The target is hypoxanthine-guanine phosphoribosyltransferase from Betaproteobacteria.

Target sequence: MDTIQTLINKSSVLYSEIEIKNAIQDIASQANQTIDASEIYVLCVMNGALIFAGQLLPQLEKNIQYSYIHATRYDNSIIGGSIHWLVKPPKDIEGKTVLILDDILDEGITLNEIVSTCRTMNAKEIYTAVLFDKEITKEKSYSPNFIGLRVPDQFVFGYGLDCKGLGRNLPHLYALK

Starting minibinder: SRAERERAALAEGLRLMKQYPDNSPEYDEGFDGALKARAKRRANGVSDDQINAETREIVRRLN

Folding the sequences together gives this model.
């Protein structure tokens, strides 16, 4: 039943591809102006930030190294910074100016832990960019340096965000009705 | 003190990470230990700024 077309039919376009590309262009402009370093190490938070990174990286006016990271939250009773690293940040970030790219900021718990990990690995300076910032009533645990588009507190998919593994490749951001 | 033990655990984790390749079991042990030590410092009310300063000082001494 939940084919991607069925899901689209239950949804409206929240942001078009052009609106998202314009937001990414604005993030690139802000990063180029704000980040002093001429060389940066970019970390793409997988899987959701893949498309965002692909559009952003060619617009950065810096010498770029990049890699990806992949972390999930534990659902068990472990408390205090409980994330599971599927792909750790590489040792090479030591001493580097790091830019972390994430698809959407919800409460900010996972992104905060990613930043903390990069600090533990002695990154010199850490910047974060999120393509989408979800408007929630709860106070967020992390505030990114660069934000693309605000998103209402609804289920969204497309442009890197999935529903049950599908829809990441859709060129628009959809909100489920 | 608890703080001294936690900082010592952080330093040991960072030492392993410096000494071993990042594809080695010793590096993974150091990585996990350092994260655990930082989490304990945070759980005991130490600010991120102070924990980051401790980390920088330990790394400086390891060089």
């Amino acid at each position: 039943m939940d084919t991607i077309q069925t899901l689209i039919n239950k949804s409206s376009v929240l942001y078009s591809e052009i609106e998202i590309k314009n937001a990414i262009q604005d993030i690139a402009s802000q990063a180029n102006q704000t980040i002093d370093a001429s060389e940066i190490y970019v970390l793409c938070v997988m899987n959701g930030a893949l498309i965002f990174a692909g559009q952003l990286l060619p617009q950065l006016e810096k010498n770029i190294q990049y890699s990806y990271i992949h972390a999930t939250r534990y659902d068990n009773s472990i408390i205090g910074g409980s994330i599971h690293w599927l792909v750790k940040p590489p040792k090479d970030i030591e001493g580097k100016t790091v830019l972390i790219l994430d698809d959407i900021l919800d409460e900010g718990i996972t992104l905060n832990e990613i930043v903390s990990t990069c600090r533990t690995m002695n990154a010199k300076e850490i910047y974060t960019a999120v393509l989408f910032d979800k408007e929630i009533t709860k106070e967020k645990s992390y505030s990114p340096n660069f934000i693309g588009l605000r998103v209402p507190d609804q289920f969204v998919f497309g442009y890197g965000l999935d529903c049950k593994g599908l829809g990441r490749n859709l060129p628009h951001l959809y909100a489920l009705k | 003190s608890r703080a001294e033990r936690e900082r010592a655990a952080l330093a040991e984790g960072l030492r392993l990470m410096k000494q071993y390749p990042d594809n080695s079991p010793e590096y993974d042990e150091g990585f996990d230990g350092a994260l655990k030590a930082r989490a304990k410092r945070r759980a005991n009310g130490v600010s991120d700024d102070q924990i980051n300063a401790e980390t920088r000082e330990i790394v400086r001494r390891l060089n």

All structures and outcomes here are computed predictions, not measurements, and real binding may differ.

Problem: Binder D28 forms a salt bridge with target K88, while A39 and R56 graze target G80 and N122, respectively. Would D28->N + A39->L + R56->Q make a stronger or weaker binder?

Solution: Weaker, by prediction, so the starting design remains the running best. The variant cannot be placed reliably on the target. Losing the charge that pairs with K88 may matter, but no replacement is tested alone.

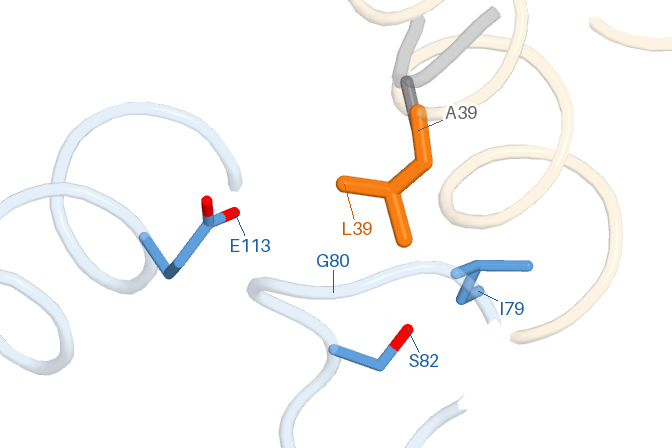
A39->L, with the old side chain gray, the new one orange, and target I79, G80, S82 and E113 blue. Throughout, dashed lines are the polar contacts of just the one model drawn; the discussion ignores those that don't recur across predictions.

Problem: Binder E6, in helix 1, makes no lasting contact with the target. Is binding impaired by E6->Q?

Solution: No, predicted binding is preserved, and the running best stays. Q6 also makes no lasting contact, so this charge probably matters little to the interface.

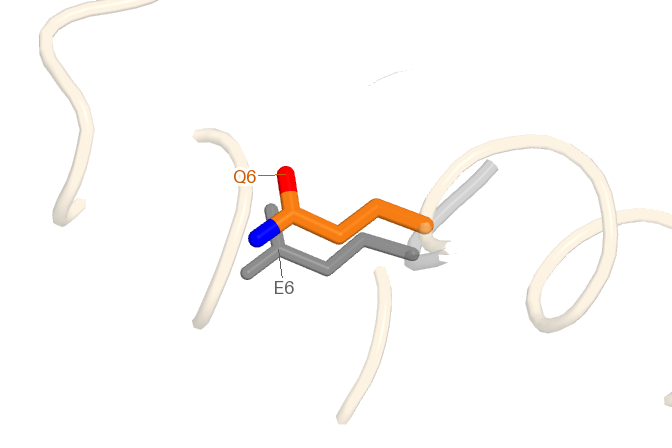
E6->Q, with no target residue near enough to draw.

Problem: Binder N52, in helix 3, rests against target R119. Is my colleague right that N52->Y binds more poorly than the running best?

Solution: No, it is predicted to bind far more strongly and becomes the running best. Y52 still lies against R119 and adds a hydrogen bond to the backbone of target A123. Binder K18 gains a backbone hydrogen bond to target K91, and binder R38 gains a salt bridge to target E113 and a hydrogen bond to the backbone of target S116. The ring may give the arginine a broader surface and help seat this version of the binder.

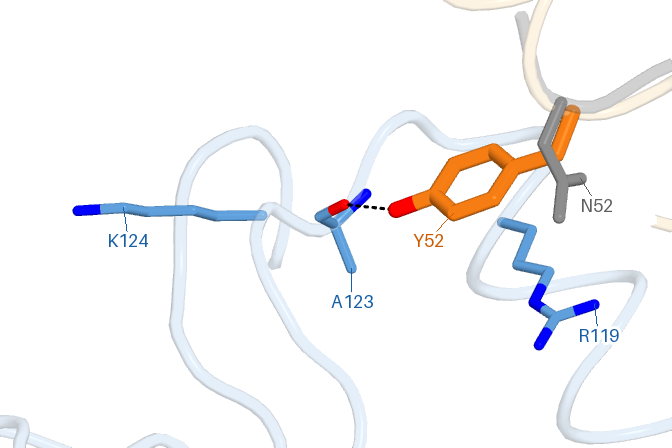
N52->Y beside target R119, A123 and K124.

Problem: Binder D49, in helix 3, only brushes target R119. What is your verdict on D49->E: a help, a hindrance, or neither?

Solution: Neither, really, in the prediction, and it is not kept. E49 has no consistent contact, while binder Y52 trades its bond to target A123 for packing and a hydrogen bond at target S116. Position 49 seems peripheral.

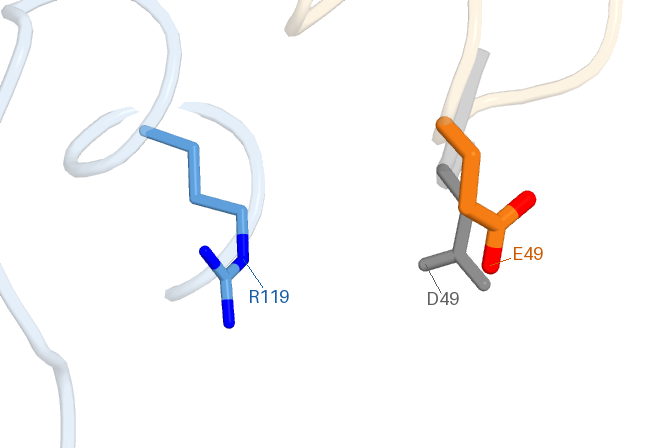
D49->E near target R119.

Problem: Binder D32 has no stable contact, A39 touches target G80, and V59 touches target N122. Would D32->E + A39->R + V59->L tighten or loosen the grip?

Solution: Loosen it, as modelled, so the step is discarded. E32 skims target K88, R39 meets target S82, and L59 stays on N122. Binder Y52 again switches from target A123 to S116. The larger side chains may fit less well, but the contacts show no clear cause.

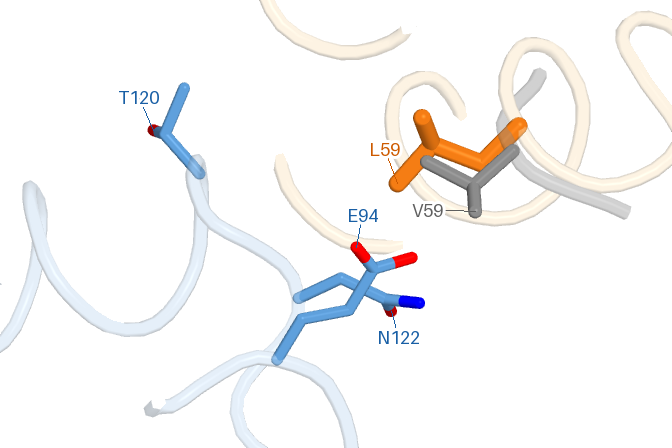
V59->L with target E94, T120 and N122.

Problem: Binder Y20 makes a backbone hydrogen bond to target K91, R42 bonds with target E113 and S116, and T55 sits against target T120. Would you call Y20->Q + R42->S + T55->N a stronger or weaker binder?

Solution: Much weaker, by prediction, and it is dropped. Q20 keeps the backbone bond, S42 loses both partners, and N55 hydrogen-bonds to the backbone of T120. The binder shifts, and its D22 and R38 lose bonds to the target backbone. Trading packing for a polar contact at 55 may contribute, though this step cannot separate the three replacements.

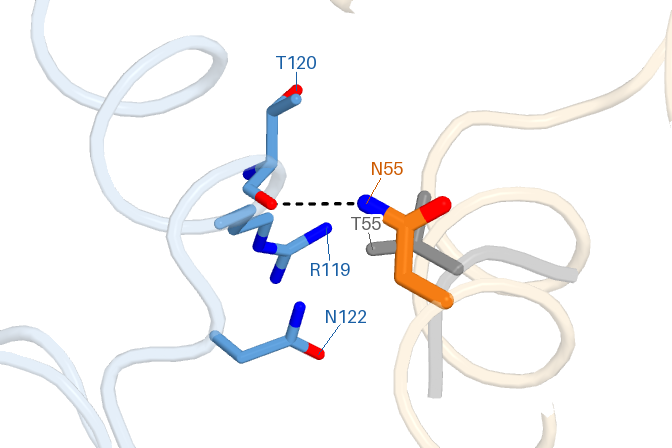
T55->N with target R119, T120 and N122.

Problem: Binder A34 grazes target T120, while A39 and V59 touch target G80 and N122. Is binding impaired by A34->I + A39->M + V59->D?

Solution: Yes, predicted binding is badly impaired, and the running best stands. I34 packs against T120, M39 reaches target E113, and D59 hydrogen-bonds to N122. Other contacts appear too, but binder L14 leaves T120, and binder K18 and R38 each lose a hydrogen bond. The new contacts apparently displace more useful ones.

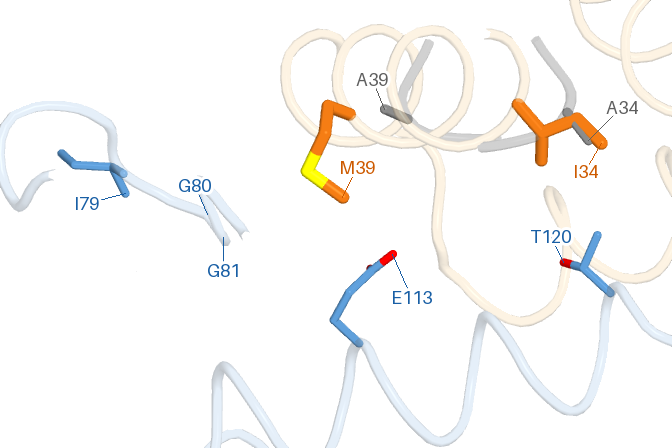
A34->I + A39->M with target I79, G80, G81, E113 and T120.

Problem: Binder F31, in helix 2, nestles among target W85, K88, P89, T117 and M121. My colleague expects F31->L to bind more poorly than the running best. Do you agree?

Solution: Yes, predicted binding is far poorer, so F31 stays. Of those five partners, L31 keeps only T117. Binder K18 and R38 lose bonds, despite some new contacts elsewhere. Leucine probably lacks the broad, flat surface needed to span this patch.

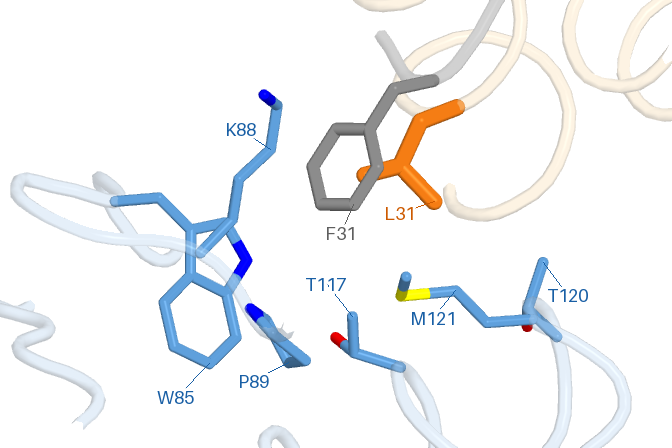
F31->L among target W85, K88, P89, T117 and M121.

Problem: Binder Y52 lies on target R119 and bonds to the backbone of target A123. Is Y52->W a help, a hindrance, or neither?

Solution: Neither, as computed, and Y52 is retained. W52 keeps the R119 packing without the hydrogen bond, which suggests that bond is dispensable.

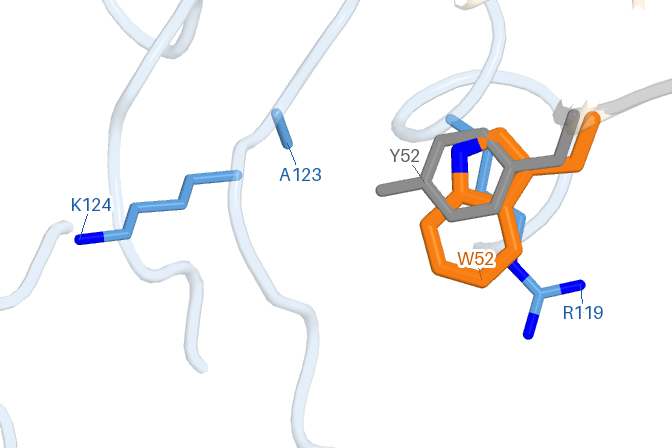
Y52->W beside target R119, A123 and K124.

Problem: Binder M17, in helix 1, makes a backbone hydrogen bond to target K91. Would M17->E tighten or loosen the grip?

Solution: Loosen it greatly, the prediction says, so M17 stays. The backbone bond survives and new packing appears elsewhere, but binder L14, K18 and R38 lose contacts with target T120, K91 and S116, respectively. A charge may be poorly suited to the nonpolar surroundings near target M121.

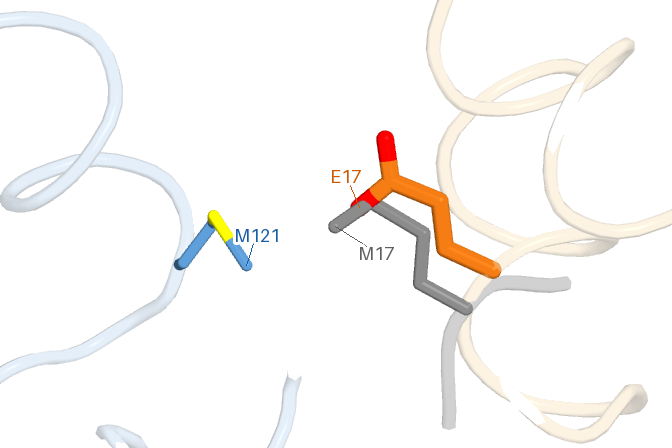
M17->E near target M121.

Problem: Binder Y52 touches target R119 and the backbone of target A123. Would Y52->D give a stronger or weaker binder?

Solution: Weaker, by prediction, and it is not kept. D52 forms a salt bridge with R119, while binder R38 loses its bond to the backbone of target S116. An exposed charge pair competes with water and may not repay the lost packing.

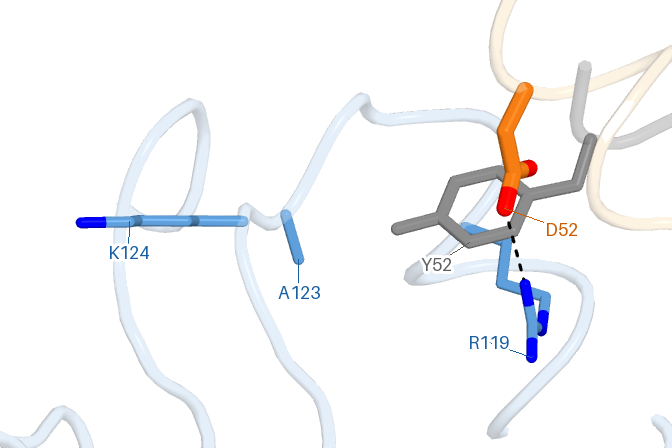
Y52->D beside target R119, A123 and K124.

Problem: Binder T55, in helix 3, rests on target T120. Is binding impaired by T55->I?

Solution: Not at all; predicted binding is enhanced, making this the running best. I55 still rests on T120, although binder Y52 loses its bond to target A123. A fully nonpolar side chain probably suits the methyl group of T120 better.

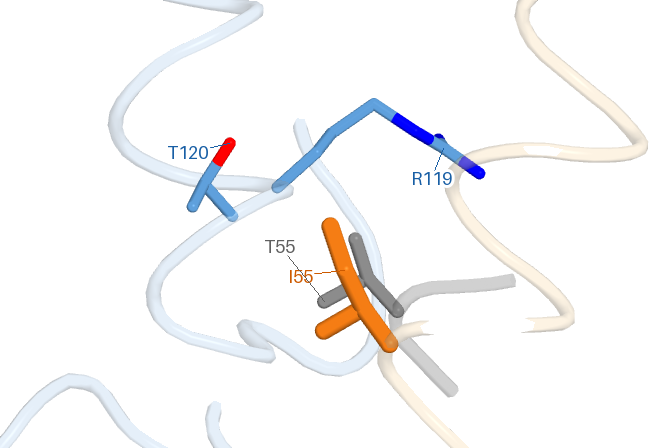
T55->I against target R119 and T120.

Problem: Binder F31 now contacts target W85, K88, P89 and T117. Is it true, as my colleague thinks, that F31->D binds more poorly than the running best?

Solution: Yes, far more poorly in the prediction, and it is discarded. No dependable binding arrangement emerges. A short, charged side chain presumably cannot replace the ring's packing, even with a lysine nearby.

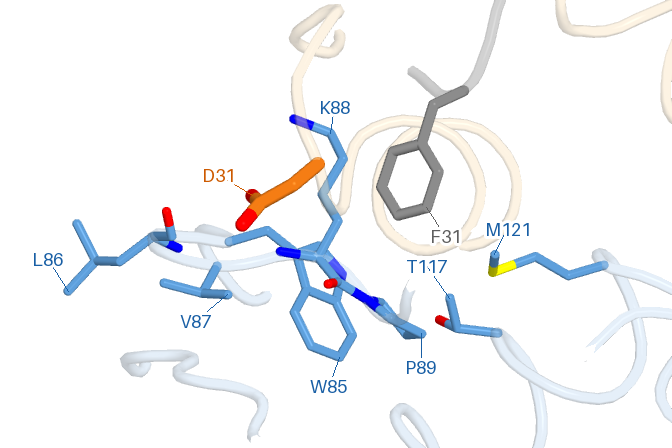
F31->D, overlaid on the earlier pose, with target W85, K88, P89 and T117.

Problem: Binder Y20, in a loop, makes a backbone bond to target K91. Binder R42 and Y52 both hydrogen-bond to target S116, and Y52 also lies on target R119. What is your verdict on Y20->H + R42->S + Y52->N: help, hindrance, or neither?

Solution: A help, as predicted, and all three enter the running best. H20 keeps the backbone bond, S42 has no lasting contact, and N52 touches R119. Binder I55 now also reaches target N122. Binder R38 trades its bonds to target E113 and the S116 backbone for another hydrogen bond to S116, and binder D22 loses its bond to K91. These contacts do not readily explain the gain, but neither R42 nor a ring at 52 appears essential in this setting.

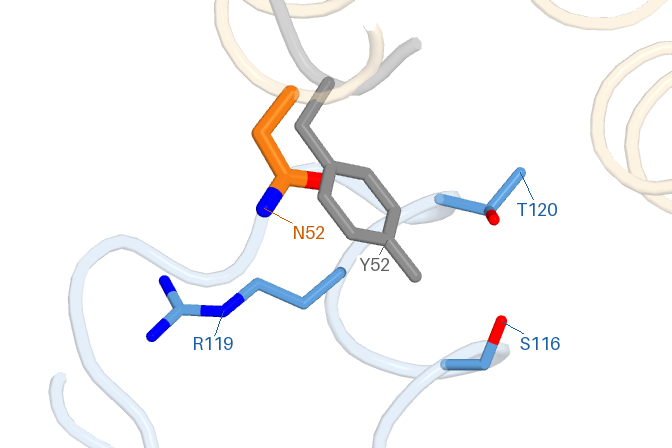
Y52->N with target S116, R119 and T120.

Problem: Binder I55 packs against target T120 and N122. Would I55->V tighten or loosen the grip?

Solution: Neither, likely; predicted binding is comparable, and I55 stays. V55 keeps both contacts, so a smaller branched, nonpolar side chain seems sufficient.

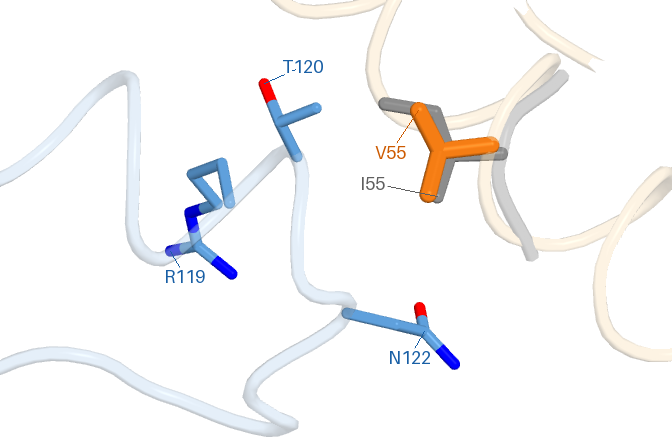
I55->V with target R119, T120 and N122.

Problem: Binder L14, in helix 1, only skims target T120. Would L14->F make a stronger or weaker binder?

Solution: Much weaker, as modelled, so L14 stays. F14 now presses on T120, but binder N52 loses target R119. The bulkier ring may disturb how the neighbouring helices sit.

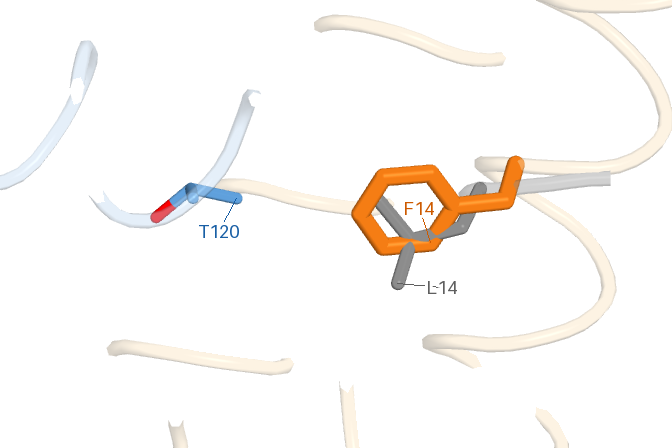
L14->F near target T120.

Problem: Binder P21 grazes target K91, F31 contacts target W85, K88, P89 and T117, and R38 hydrogen-bonds to target S116 and T120. Is binding impaired by P21->L + F31->W + R38->D?

Solution: Yes, severely in the prediction, and the step is dropped. The binder's placement is too uncertain to assign contacts. An altered loop, a larger ring and a reversed charge could each contribute.

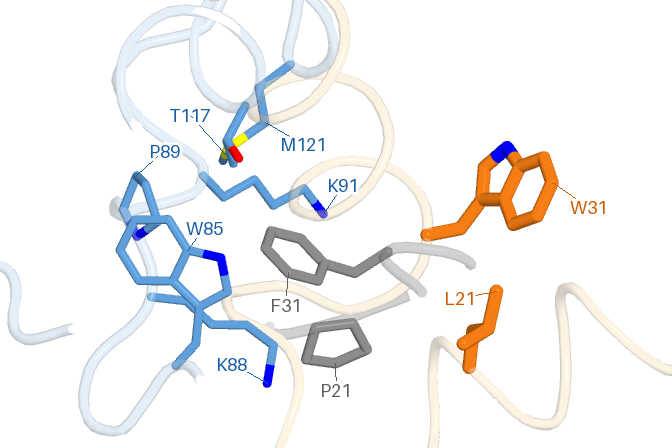
P21->L + F31->W, overlaid on the earlier pose, with target W85, K88, P89, K91 and T117.

Problem: In helix 2, binder D28 pairs with target K88, L35 lies on target T117 and T120, and R38 bonds to target S116 and T120. My colleague thinks D28->N + L35->A + R38->P binds more poorly than the running best. What is your opinion?

Solution: The prediction sides with your colleague by a wide margin, so nothing is carried forward. No reliable pose is found. Lost charge, reduced packing and a proline within a helix are all plausible causes.

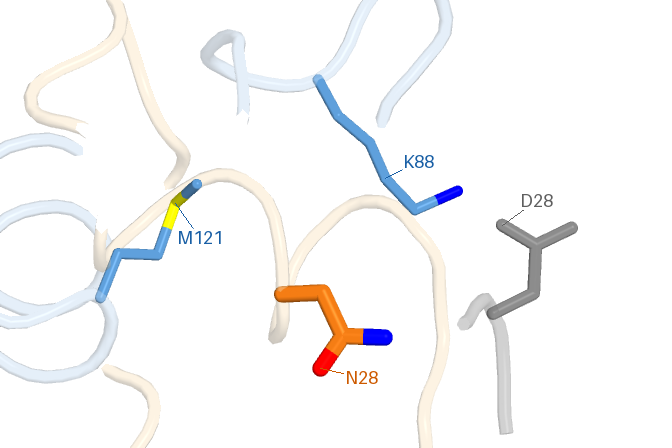
D28->N, overlaid on the earlier pose, with target K88 and M121.

Problem: Binder F31 sits against target W85, K88, P89 and T117. Is F31->W alone a help, a hindrance, or neither?

Solution: A hindrance to predicted binding, so F31 remains. W31 keeps those partners and adds target M121, so the contacts do not explain the loss. The larger ring may simply fit less comfortably.

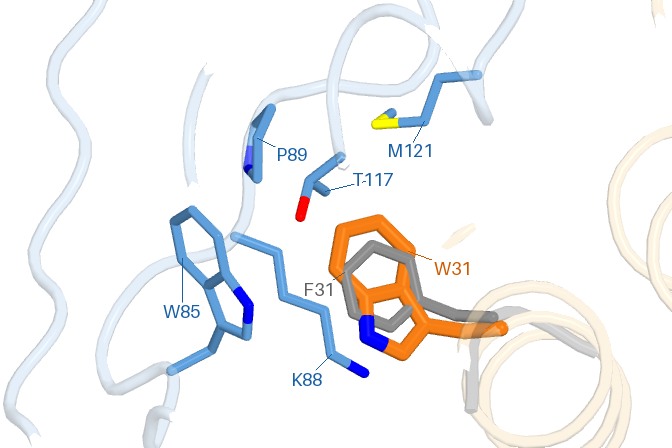
F31->W among target W85, K88, P89, T117 and M121.

The best design overall carries Y20->H + R42->S + T55->I, with position 52 back at asparagine. It has a confidently modelled interface and is predicted to bind far better than the start.

Final sequence: SRAERERAALAEGLRLMKQHPDNSPEYDEGFDGALKARAKRSANGVSDDQINAEIREIVRRLN

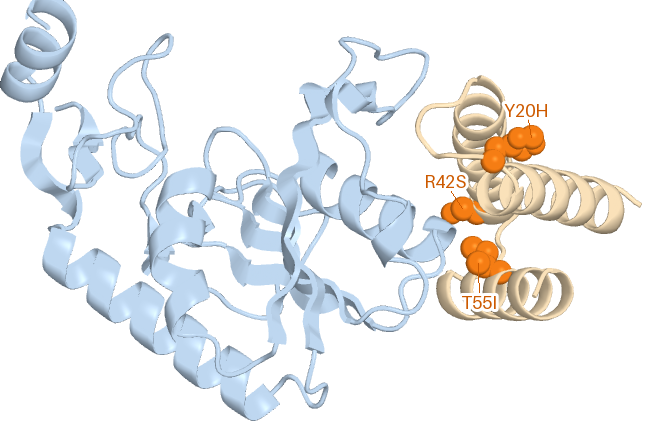
The final complex, with the target pale blue, the binder pale orange, and side chains that differ from the start as orange spheres.

The predictions favor phenylalanine at binder position 31, against target W85, K88, P89 and T117, and a branched nonpolar residue, isoleucine or valine, at 55, against target T120 and N122. They also favor keeping binder M17 beside target M121 and K91. Position 52 can pack against target R119 with an aromatic ring or asparagine, depending on the rest of the binder.

The modelled interface also relies on binder D28 pairing with target K88, L35 covering target T117 and T120, R38 bonding to target S116 and T120, and V59 touching target N122, though none of these is changed alone. Binder H20, D22 and Y27 gather around target K91.

The predictions disfavor acidic residues at 17, 31 and 52, leucine or tryptophan at 31, and a bulky ring at 14, even where such a replacement adds a contact.